# Side-chain changes in a minibinder against Clostridium dUTP diphosphatase

The target was dUTP diphosphatase from Clostridium.

Target sequence: MKNLTLKIKMMDKNLTKIGGDILGEWYDLRCSDLISLNGQDIGISKMFERTKIKYKKGDILQLGLGIATELPEGYEAVINPRSSTFKNYGFLLTNSQGVIDCTYRGQWMAMVYCTRDGEISYNDRFLQFRIQKQQPLINIEFVDELSQTKRGEGGYGSTGVK

Starting minibinder: MDLREIVERVKEMIKSGEVDVKNMKPGDVIPLTDDIEVYIDDKGDLKLRVNVLGVDIIHDLSN

Predicted starting complex, target first:
Amino acid sequence: MKNLTLKIKMMDKNLTKIGGDILGEWYDLRCSDLISLNGQDIGISKMFERTKIKYKKGDILQLGLGIATELPEGYEAVINPRSSTFKNYGFLLTNSQGVIDCTYRGQWMAMVYCTRDGEISYNDRFLQFRIQKQQPLINIEFVDELSQTKRGEGGYGSTGVK
Amino acid sequence: MDLREIVERVKEMIKSGEVDVKNMKPGDVIPLTDDIEVYIDDKGDLKLRVNVLGVDIIHDLSN
């Protein structure tokens, strides 16, 4: 059927390659490097095989994900934590969800807030991504009235009494 | 200097005897600079600690 190509540049060639298994869902993203700490750029690579970062509660880490991509035209990538990310690392994504637009060619990065002391090792899986179609162009029309529906202004659990 | 270069230099210092790790016990620390030290962890493994802007980067020097 439709066969899309996602071009991936492994900027860090020592990471496990993306998409080793065909899952059809989300692809794992791995920690490649510490790019900045609490708003200050580190400047030079600080992680490679057999290294880890020991962070403290309250730290804000910008982590490099070691890849860059050429997304298919009309698509974007979304980046979320894995279900285990909070349990394993105590991370919250500072932007809640990462979005990579189809024109971005730089290294993918993520900024996390550390809710507790912890550590993350080089090549650890701590995020995941998928691609999705971009929002189509829409026209916005401001109106005084909306058309009626069966739901109408009924919210969750709205029921008629009597 | 990136971390890989630091690690290689520390490995050379250990090989040459400039940094003597043979008699280290768990908890022992050899400071190299204000921000870099070699130590033995609670499992007996040789580690390198590099402090960068207040965060510790740990490298496993053991084989």
């Amino acid at each position: 059927m439709k066969n899309l190509t996602l071009k991936i540049k492994m900027m860090d060639k020592n990471l496990t390659k993306i998409g080793g298994d065909i899952l059809g869902e989300w692809y794992d993203l791995r920690c490649s490097d510490l790019i900045s700490l609490n708003g200050q750029d580190i400047g030079i690579s600080k992680m490679f095989e057999r290294t880890k970062i020991k962070y403290k509660k309250g730290d804000i880490l910008q982590l490099g994900l070691g890849i860059a991509t050429e997304l298919p035209e009309g698509y974007e990538a979304v980046i979320n934590p894995r279900s285990s990310t909070f349990k394993n690392y105590g991370f919250l994504l500072t932007n809640s969800q990462g979005v990579i637009d189809c024109t971005y060619r730089g290294q993918w990065m993520a900024m996390v807030y550390c809710t507790r002391d912890g550590e993350i090792s080089y090549n650890d899986r701590f995020l995941q991504f998928r691609i999705q179609k971009q929002q189509p162009l829409i026209n916005i029309e401001f109106v005084d009235e909306l058309s009626q529906t069966k739901r109408g202004e009924g919210g969750y659990g709205s029921t008629g009494v009597k | 200097m990136d971390l890989r270069e630091i690690v290689e230099r520390v490995k050379e210092m250990i090989k040459s005897g400039e940094v003597d790790v043979k008699n280290m016990k768990p908890g022992d620390v050899i400071p190299l600079t204000d921000d870099i030290e070699v130590y033995i962890d609670d499992k007996g493994d040789l580690k390198l600690r590099v402090n960068v802007l207040g965060v510790d980067i740990i490298h496993d020097l053991s084989n």

All structures and binding outcomes here are computed predictions, and none has been tested by experiment.

## 1. His59Asp

Judged against the starting sequence, His59Asp conferred greatly diminished predicted binding. His59, on the binder's fourth strand, had packed against target Phe48, Arg50 and Thr51 and hydrogen-bonded to the Arg50 backbone. With aspartate there, the complex could not be modelled reliably. A short carboxylate probably could not replace the ring's packing, even with an arginine nearby.

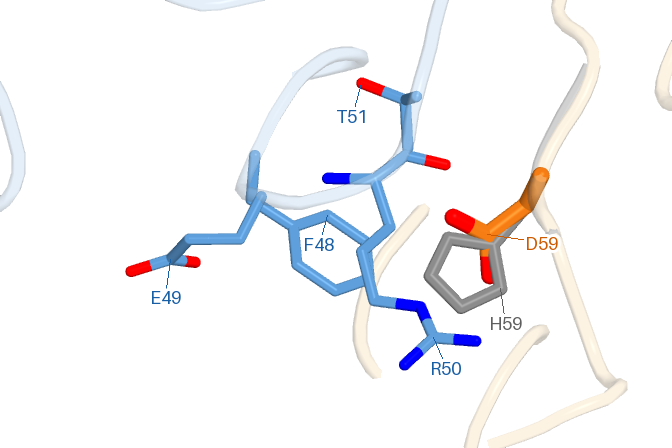
His59Asp is overlaid on the parent's pose, with the old side chain gray, the new one orange, and target Phe48, Glu49, Arg50 and Thr51 blue. Each close-up shows one of several predicted models, with close polar atoms joined by dashes; the text follows the consensus of the predictions, so the two can differ.

## 2. Asp60Glu

The Asp60Glu variant was predicted to bind about as well as the parent sequence. Asp60, next along the strand, had made backbone hydrogen bonds, packing contacts and a salt bridge with target Arg50. The longer glutamate kept all but the salt bridge, and binder Lys47 came close to the like charge of target Lys52. The ion pair therefore seemed dispensable.

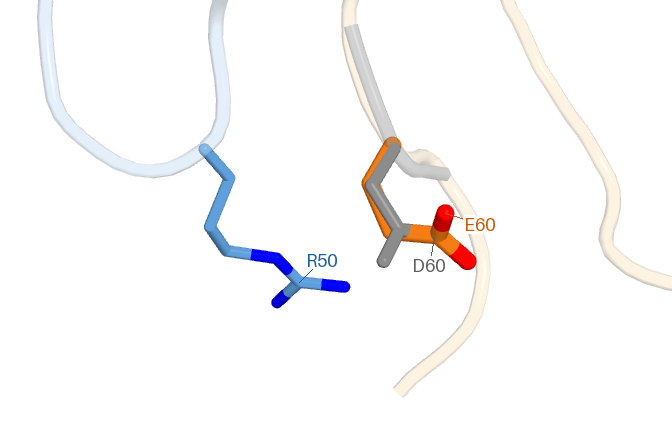
Asp60Glu is shown with target Arg50.

## 3. His59Gly

Predicted affinity for the His59Gly variant fell sharply. Glycine removed the ring that had lain against target Phe48, Arg50 and Thr51, and no dependable binding arrangement emerged. Since this substitution added no charge, it suggested that losing the histidine was enough to explain the aspartate result too, although glycine may also have loosened the strand.

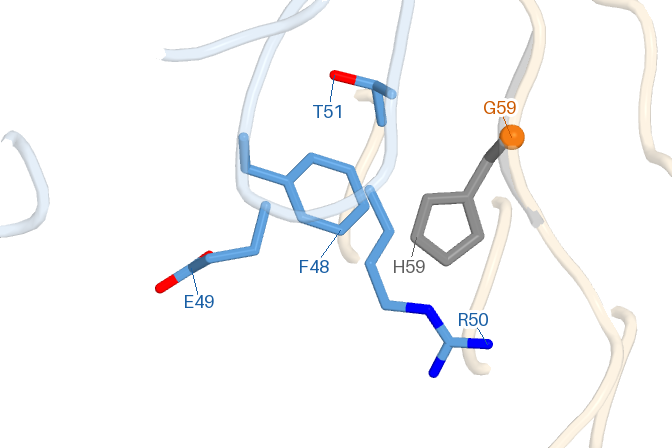
His59Gly is shown with target Phe48, Glu49, Arg50 and Thr51.

## 4. Ile58Val

In the model, Ile58Val left the interface about as strong as before. Binder Ile58 had paired its backbone with target Lys52, in a target strand, and packed against Lys52 and Lys54. Valine preserved all of this, although binder Met1 and Val52 lost contact with target Lys46. Both side chains are β-branched, which suits a strand, and both can rest on the hydrocarbon stems of lysines.

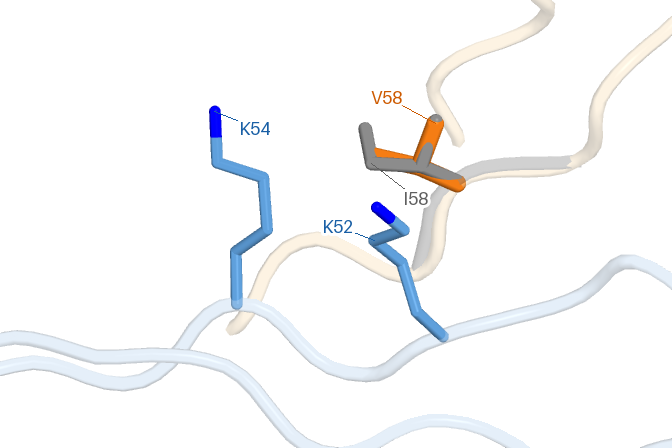
Ile58Val is shown with target Lys52 and Lys54.

## 5. Ser62Gln

Judged against the parent sequence, Ser62Gln conferred no real change in predicted binding. Ser62, in the binder's C-terminal tail, had made a backbone hydrogen bond to target Arg50, whereas glutamine only grazed that residue. The bond apparently contributed little, as might be expected so near a chain end.

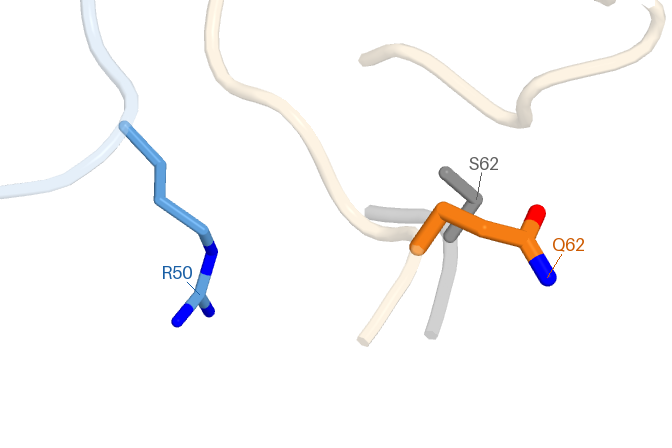
Ser62Gln is shown with target Arg50.

## 6. Arg4Ile + Val52Tyr + Ile57Trp + Ser62Tyr

The Arg4Ile + Val52Tyr + Ile57Trp + Ser62Tyr variant was expected to bind about the same as the parent. In the binder's first helix, Ile4 kept the packing on target Phe48 but gave up arginine's salt bridge to Glu49. On the third strand, Tyr52 stayed against target Ile42 and exchanged Lys46 for Ser45. In the tail, Tyr62 lost the backbone bond to target Arg50.

The largest change was at binder position 57, on the fourth strand. Isoleucine had packed only on target Lys46, while tryptophan reached Leu34, Ile42, Ser45, Met47 and Ile53. This revealed a largely hydrophobic patch with room for a ring, but any benefit could not be separated from possible costs of the other substitutions.

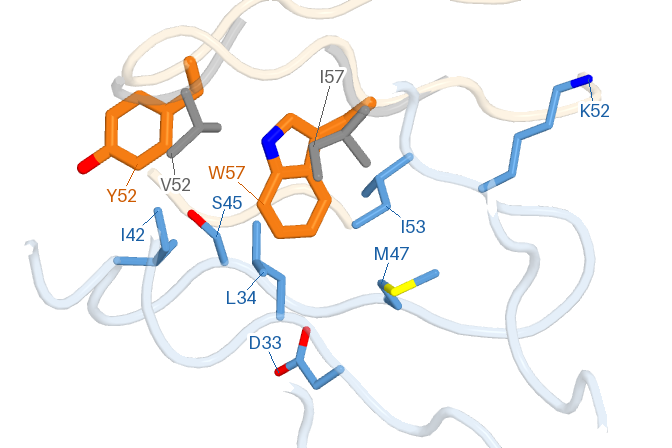
Ile57Trp and Val52Tyr are shown with target residues including Leu34, Ile42, Ser45, Met47 and Ile53.

## 7. Asp60Tyr

Predicted affinity for the Asp60Tyr variant went down. Tyrosine retained the backbone bonds and packing with target Arg50, lost the salt bridge, and added packing and a hydrogen bond to target Lys52. Binder Lys47 again approached that lysine. Glutamate had lost the same bridge and brought the same charges together without penalty, so neither effect alone explained the drop. Perhaps this basic spot preferred an acidic side chain, or accommodated a bulky one poorly.

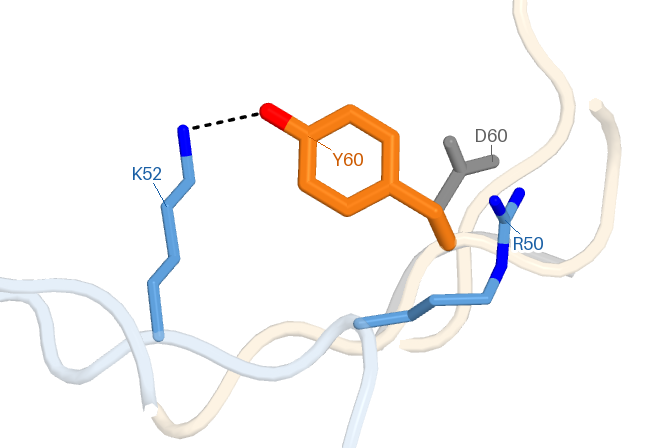
Asp60Tyr is shown with target Arg50 and Lys52.

## 8. Asp2Leu

The model indicated that Asp2Leu left the strength of the interface intact. Asp2, just before the binder's first helix, had only brushed target Ile44 and Ser45, and leucine made similarly light contact with these and Lys46. With so little engagement, exchanging a charge for a hydrophobic group seemed to matter little.

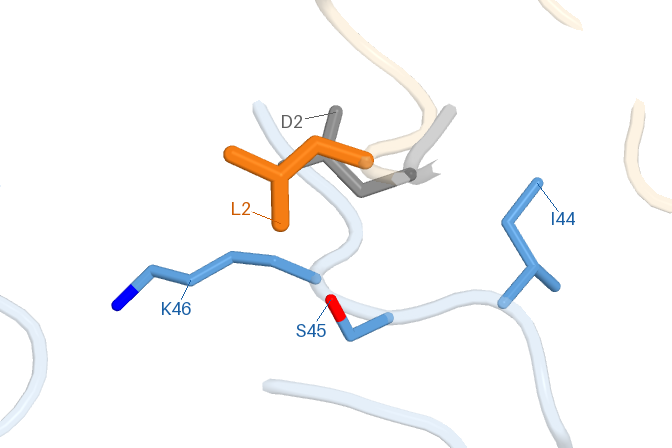
Asp2Leu is shown with target Ile44, Ser45 and Lys46.

## 9. Leu61Val

Relative to the parent sequence, Leu61Val conferred diminished predicted binding. Both side chains, in the loop after the binder's fourth strand, made only glancing contact with target Arg50, so direct contacts did not explain the result. Elsewhere, binder Leu3 came away from target Thr51, and binder Val55 from target Tyr55. Leu61 may have helped hold the binder's own structure in position.

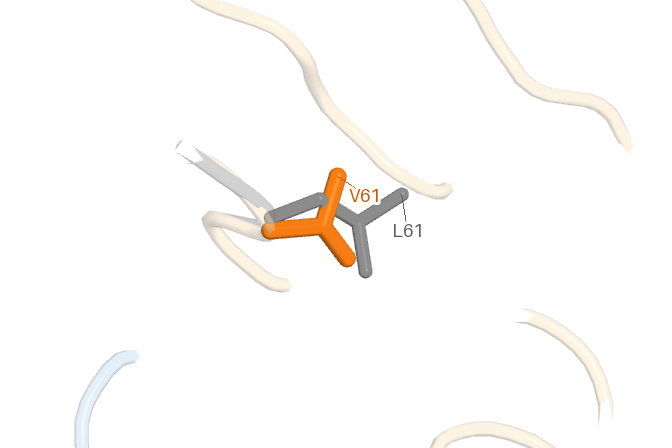
Leu61Val is shown, with no target residue close enough to be drawn.

## 10. Ile58Trp

The Ile58Trp variant was predicted to bind far worse. Tryptophan kept the backbone bond to target Lys52 and still packed on Lys52 and Lys54. The peripheral contacts that disappeared had also been lost in neutral variants, so the contacts offered no clear explanation. Given that valine was tolerated, a large ring without β-branching probably fitted this strand pairing poorly.

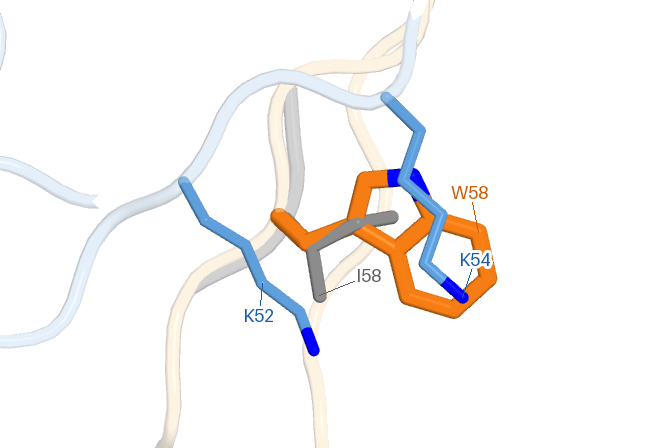
Ile58Trp is shown with target Lys52 and Lys54.

## 11. Leu53Ala

Predicted affinity for the Leu53Ala variant stayed about the same. Leu53, in the loop between the binder's third and fourth strands, had only skimmed target Leu37, Gln40 and Ile42. Alanine remained loosely near Leu37 and Ile42, suggesting that the leucine had provided little packing to lose.

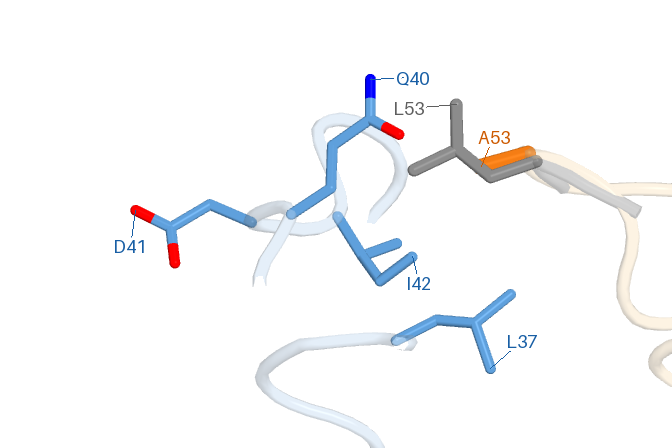
Leu53Ala is shown with target Leu37, Gln40, Asp41 and Ile42.

## 12. Ile58Gln

According to the model, Ile58Gln weakened the interface. Glutamine kept the backbone bond to target Lys52 and the packing on Lys54, but its side chain no longer packed on Lys52. Together with the valine and tryptophan results, this pointed to a preference for a compact, β-branched hydrophobic residue against these lysine stems.

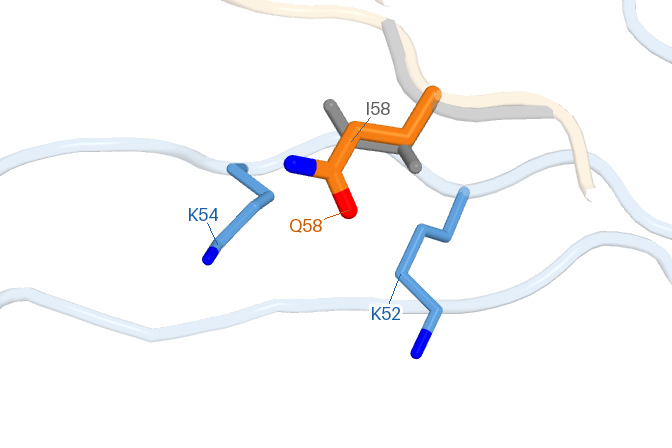
Ile58Gln is shown with target Lys52 and Lys54.

## 13. Asp2Thr + Lys11Glu + Leu53Met + Ile57Leu

Judged against the parent sequence, Asp2Thr + Lys11Glu + Leu53Met + Ile57Leu conferred improved predicted binding. Thr2 stayed only lightly against target Ile44, and helix position 11 had no consistent target contact before or after. The flexible Met53 packed on target Gln40 and Ile42, which leucine had merely skimmed. Leu57 moved from target Lys46 to Ser45 and Ile53, and binder Leu3 gained a backbone hydrogen bond with target Ile44.

Better packing at binder positions 53 and 57 was a plausible cause, but no single substitution could be credited. All four were carried forward as the new parent sequence.

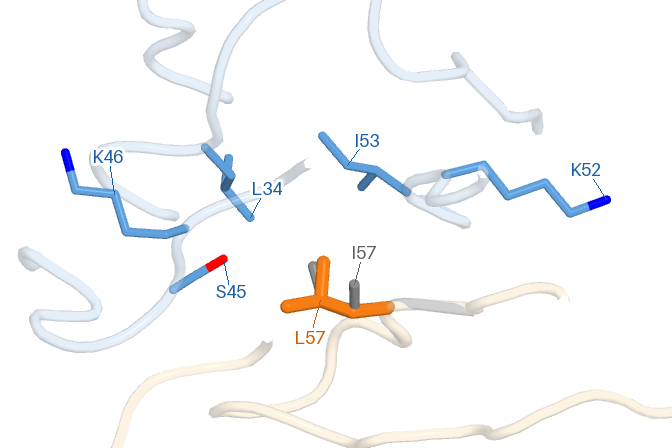
Ile57Leu is shown with target Leu34, Ser45, Lys46, Lys52 and Ile53.

## 14. Thr2Phe + Met53Arg + Gly54Lys + Leu57Ser

The Thr2Phe + Met53Arg + Gly54Lys + Leu57Ser variant was expected to bind far worse than the new parent, and no credible complex was found. Met53 had packed on target Gln40 and Ile42, and Leu57 on Ser45 and Ile53, so making them charged or small and polar plausibly removed useful hydrophobic surface. Thr2 and Gly54 had been marginal contacts, near target Ile44 and Lys56 respectively. Even so, a lysine at binder position 54 could have strained the loop or repelled Lys56. The individual effects remained unresolved.

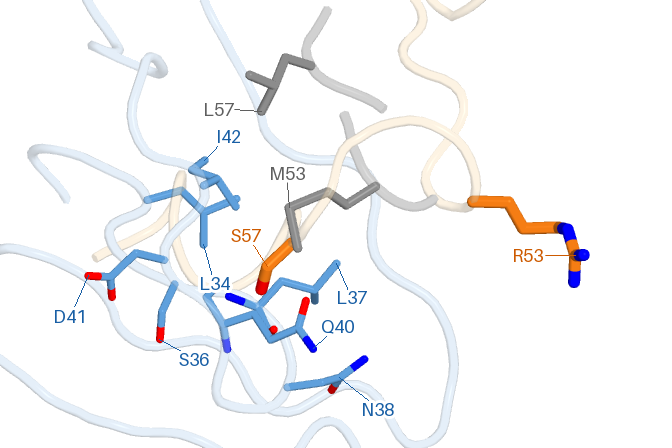
Met53Arg and Leu57Ser are overlaid on the parent's pose, with target residues including Leu34, Leu37, Gln40 and Ile42.

## 15. Leu57Tyr

Predicted affinity for the Leu57Tyr variant went up. Leucine had packed on target Ser45 and Ile53. Tyrosine kept Ile53, reached Met47 and hydrogen-bonded to the Ser45 backbone. Binder Val55 also gained packing on target Leu34, while backbone bonds from binder Leu3 to target Ile44 and from Ser62 to target Arg50 were lost.

The ring probably filled the hydrophobic patch seen earlier with tryptophan, while offering a polar tip to the target backbone. Here the substitution was made alone, so the gain could be assigned to it, and Tyr57 joined the parent sequence.

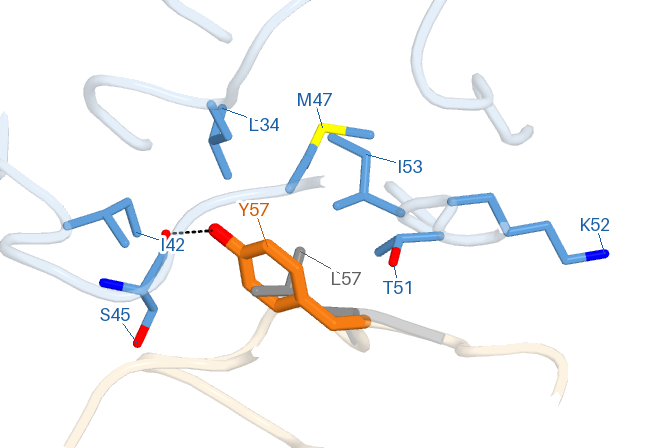
Leu57Tyr is shown with target residues including Leu34, Ser45, Met47 and Ile53.

## 16. Leu3Phe

In the model, Leu3Phe strengthened the interface. Leu3, at the start of the binder's first helix, had packed on target Lys46, Phe48 and Thr51. Phenylalanine kept Phe48 and Thr51, left Lys46 and made a backbone hydrogen bond to target Ser45. Its broader ring may have fitted better against Phe48. The gain came even though binder Arg4 lost its salt bridge to target Glu49, and Phe3 was carried forward.

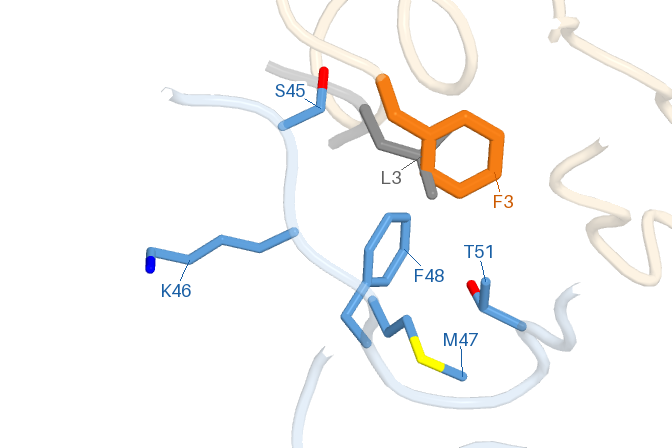
Leu3Phe is shown with target Ser45, Lys46, Met47, Phe48 and Thr51.

## 17. Thr2Ile + Phe3Ile + His59Tyr + Asp60His

Against the parent sequence, Thr2Ile + Phe3Ile + His59Tyr + Asp60His conferred greatly diminished predicted binding, and the binder could not be placed with confidence. In the parent, Thr2 packed on target Ile44, Phe3 on Phe48 and Thr51, and Asp60 made backbone bonds with Arg50. His59 packed on target Phe48 and Arg50 and hydrogen-bonded to Thr51 and the Arg50 backbone.

The earlier single substitutions made loss of His59 the leading suspect, since tyrosine has a ring but different hydrogen-bonding geometry. Removing the Phe3 ring or the Asp60 charge could also have contributed.

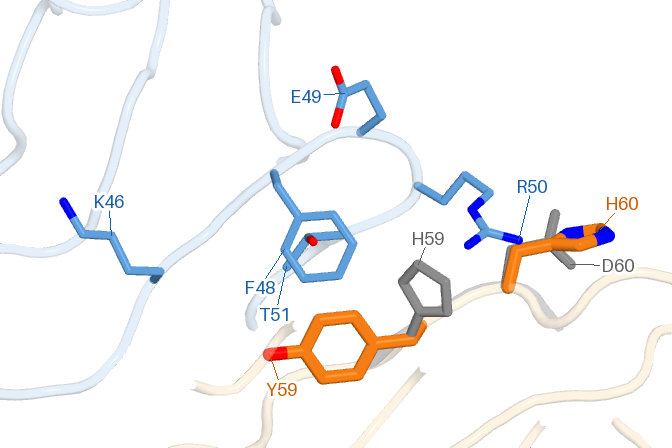
His59Tyr and Asp60His are shown with target Lys46, Phe48, Glu49, Arg50 and Thr51.

## The best design

The best design came from variant 16 and carried Asp2Thr + Leu3Phe + Lys11Glu + Leu53Met + Ile57Tyr relative to the start. It was predicted to bind far better than the starting sequence, with a confidently modelled interface.

Final sequence: MTFREIVERVEEMIKSGEVDVKNMKPGDVIPLTDDIEVYIDDKGDLKLRVNVMGVDYIHDLSN

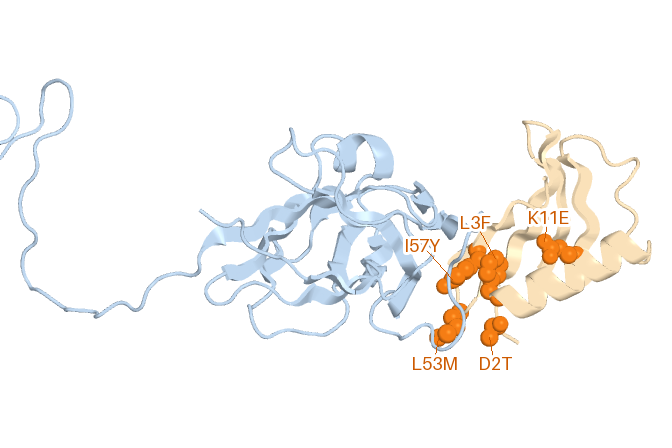
The whole final complex is shown with the target pale blue, the binder pale orange and the side chains that differ from the start as orange spheres.

## What the predictions favored for this target

The predictions favored a binder strand paired with the target, with the backbones of binder Asp56, Ile58 and Asp60 bonded to target Lys54, Lys52 and Arg50. Along it, position 59 called for histidine, which combined packing with hydrogen bonds. Position 58 suited a compact β-branched residue, isoleucine or valine, and position 60 accepted either acidic residue.

Two aromatic substitutions each improved predicted binding on their own. Tyr57 finished against target Leu34, Met47 and Ile53, without its Ser45 hydrogen bond in the final model, suggesting that packing was its main role. Phe3 joined binder Arg4, Val7 and His59 around target Phe48. Nearby hydrophobic surface was covered by binder Met53 on target Ile42 and binder Val55 on target Leu34 and Leu37, although methionine's benefit was never isolated. Binder positions 2 and 62 tolerated the single changes tried, and the final interface lacked the starting salt bridges to target Glu49 and Arg50.

The predictions argued against replacing binder His59, placing tryptophan or glutamine at 58 or tyrosine at 60, and shortening Leu61 to valine. Less certainly, they also disfavored charged or small polar residues across binder positions 53, 54 and 57.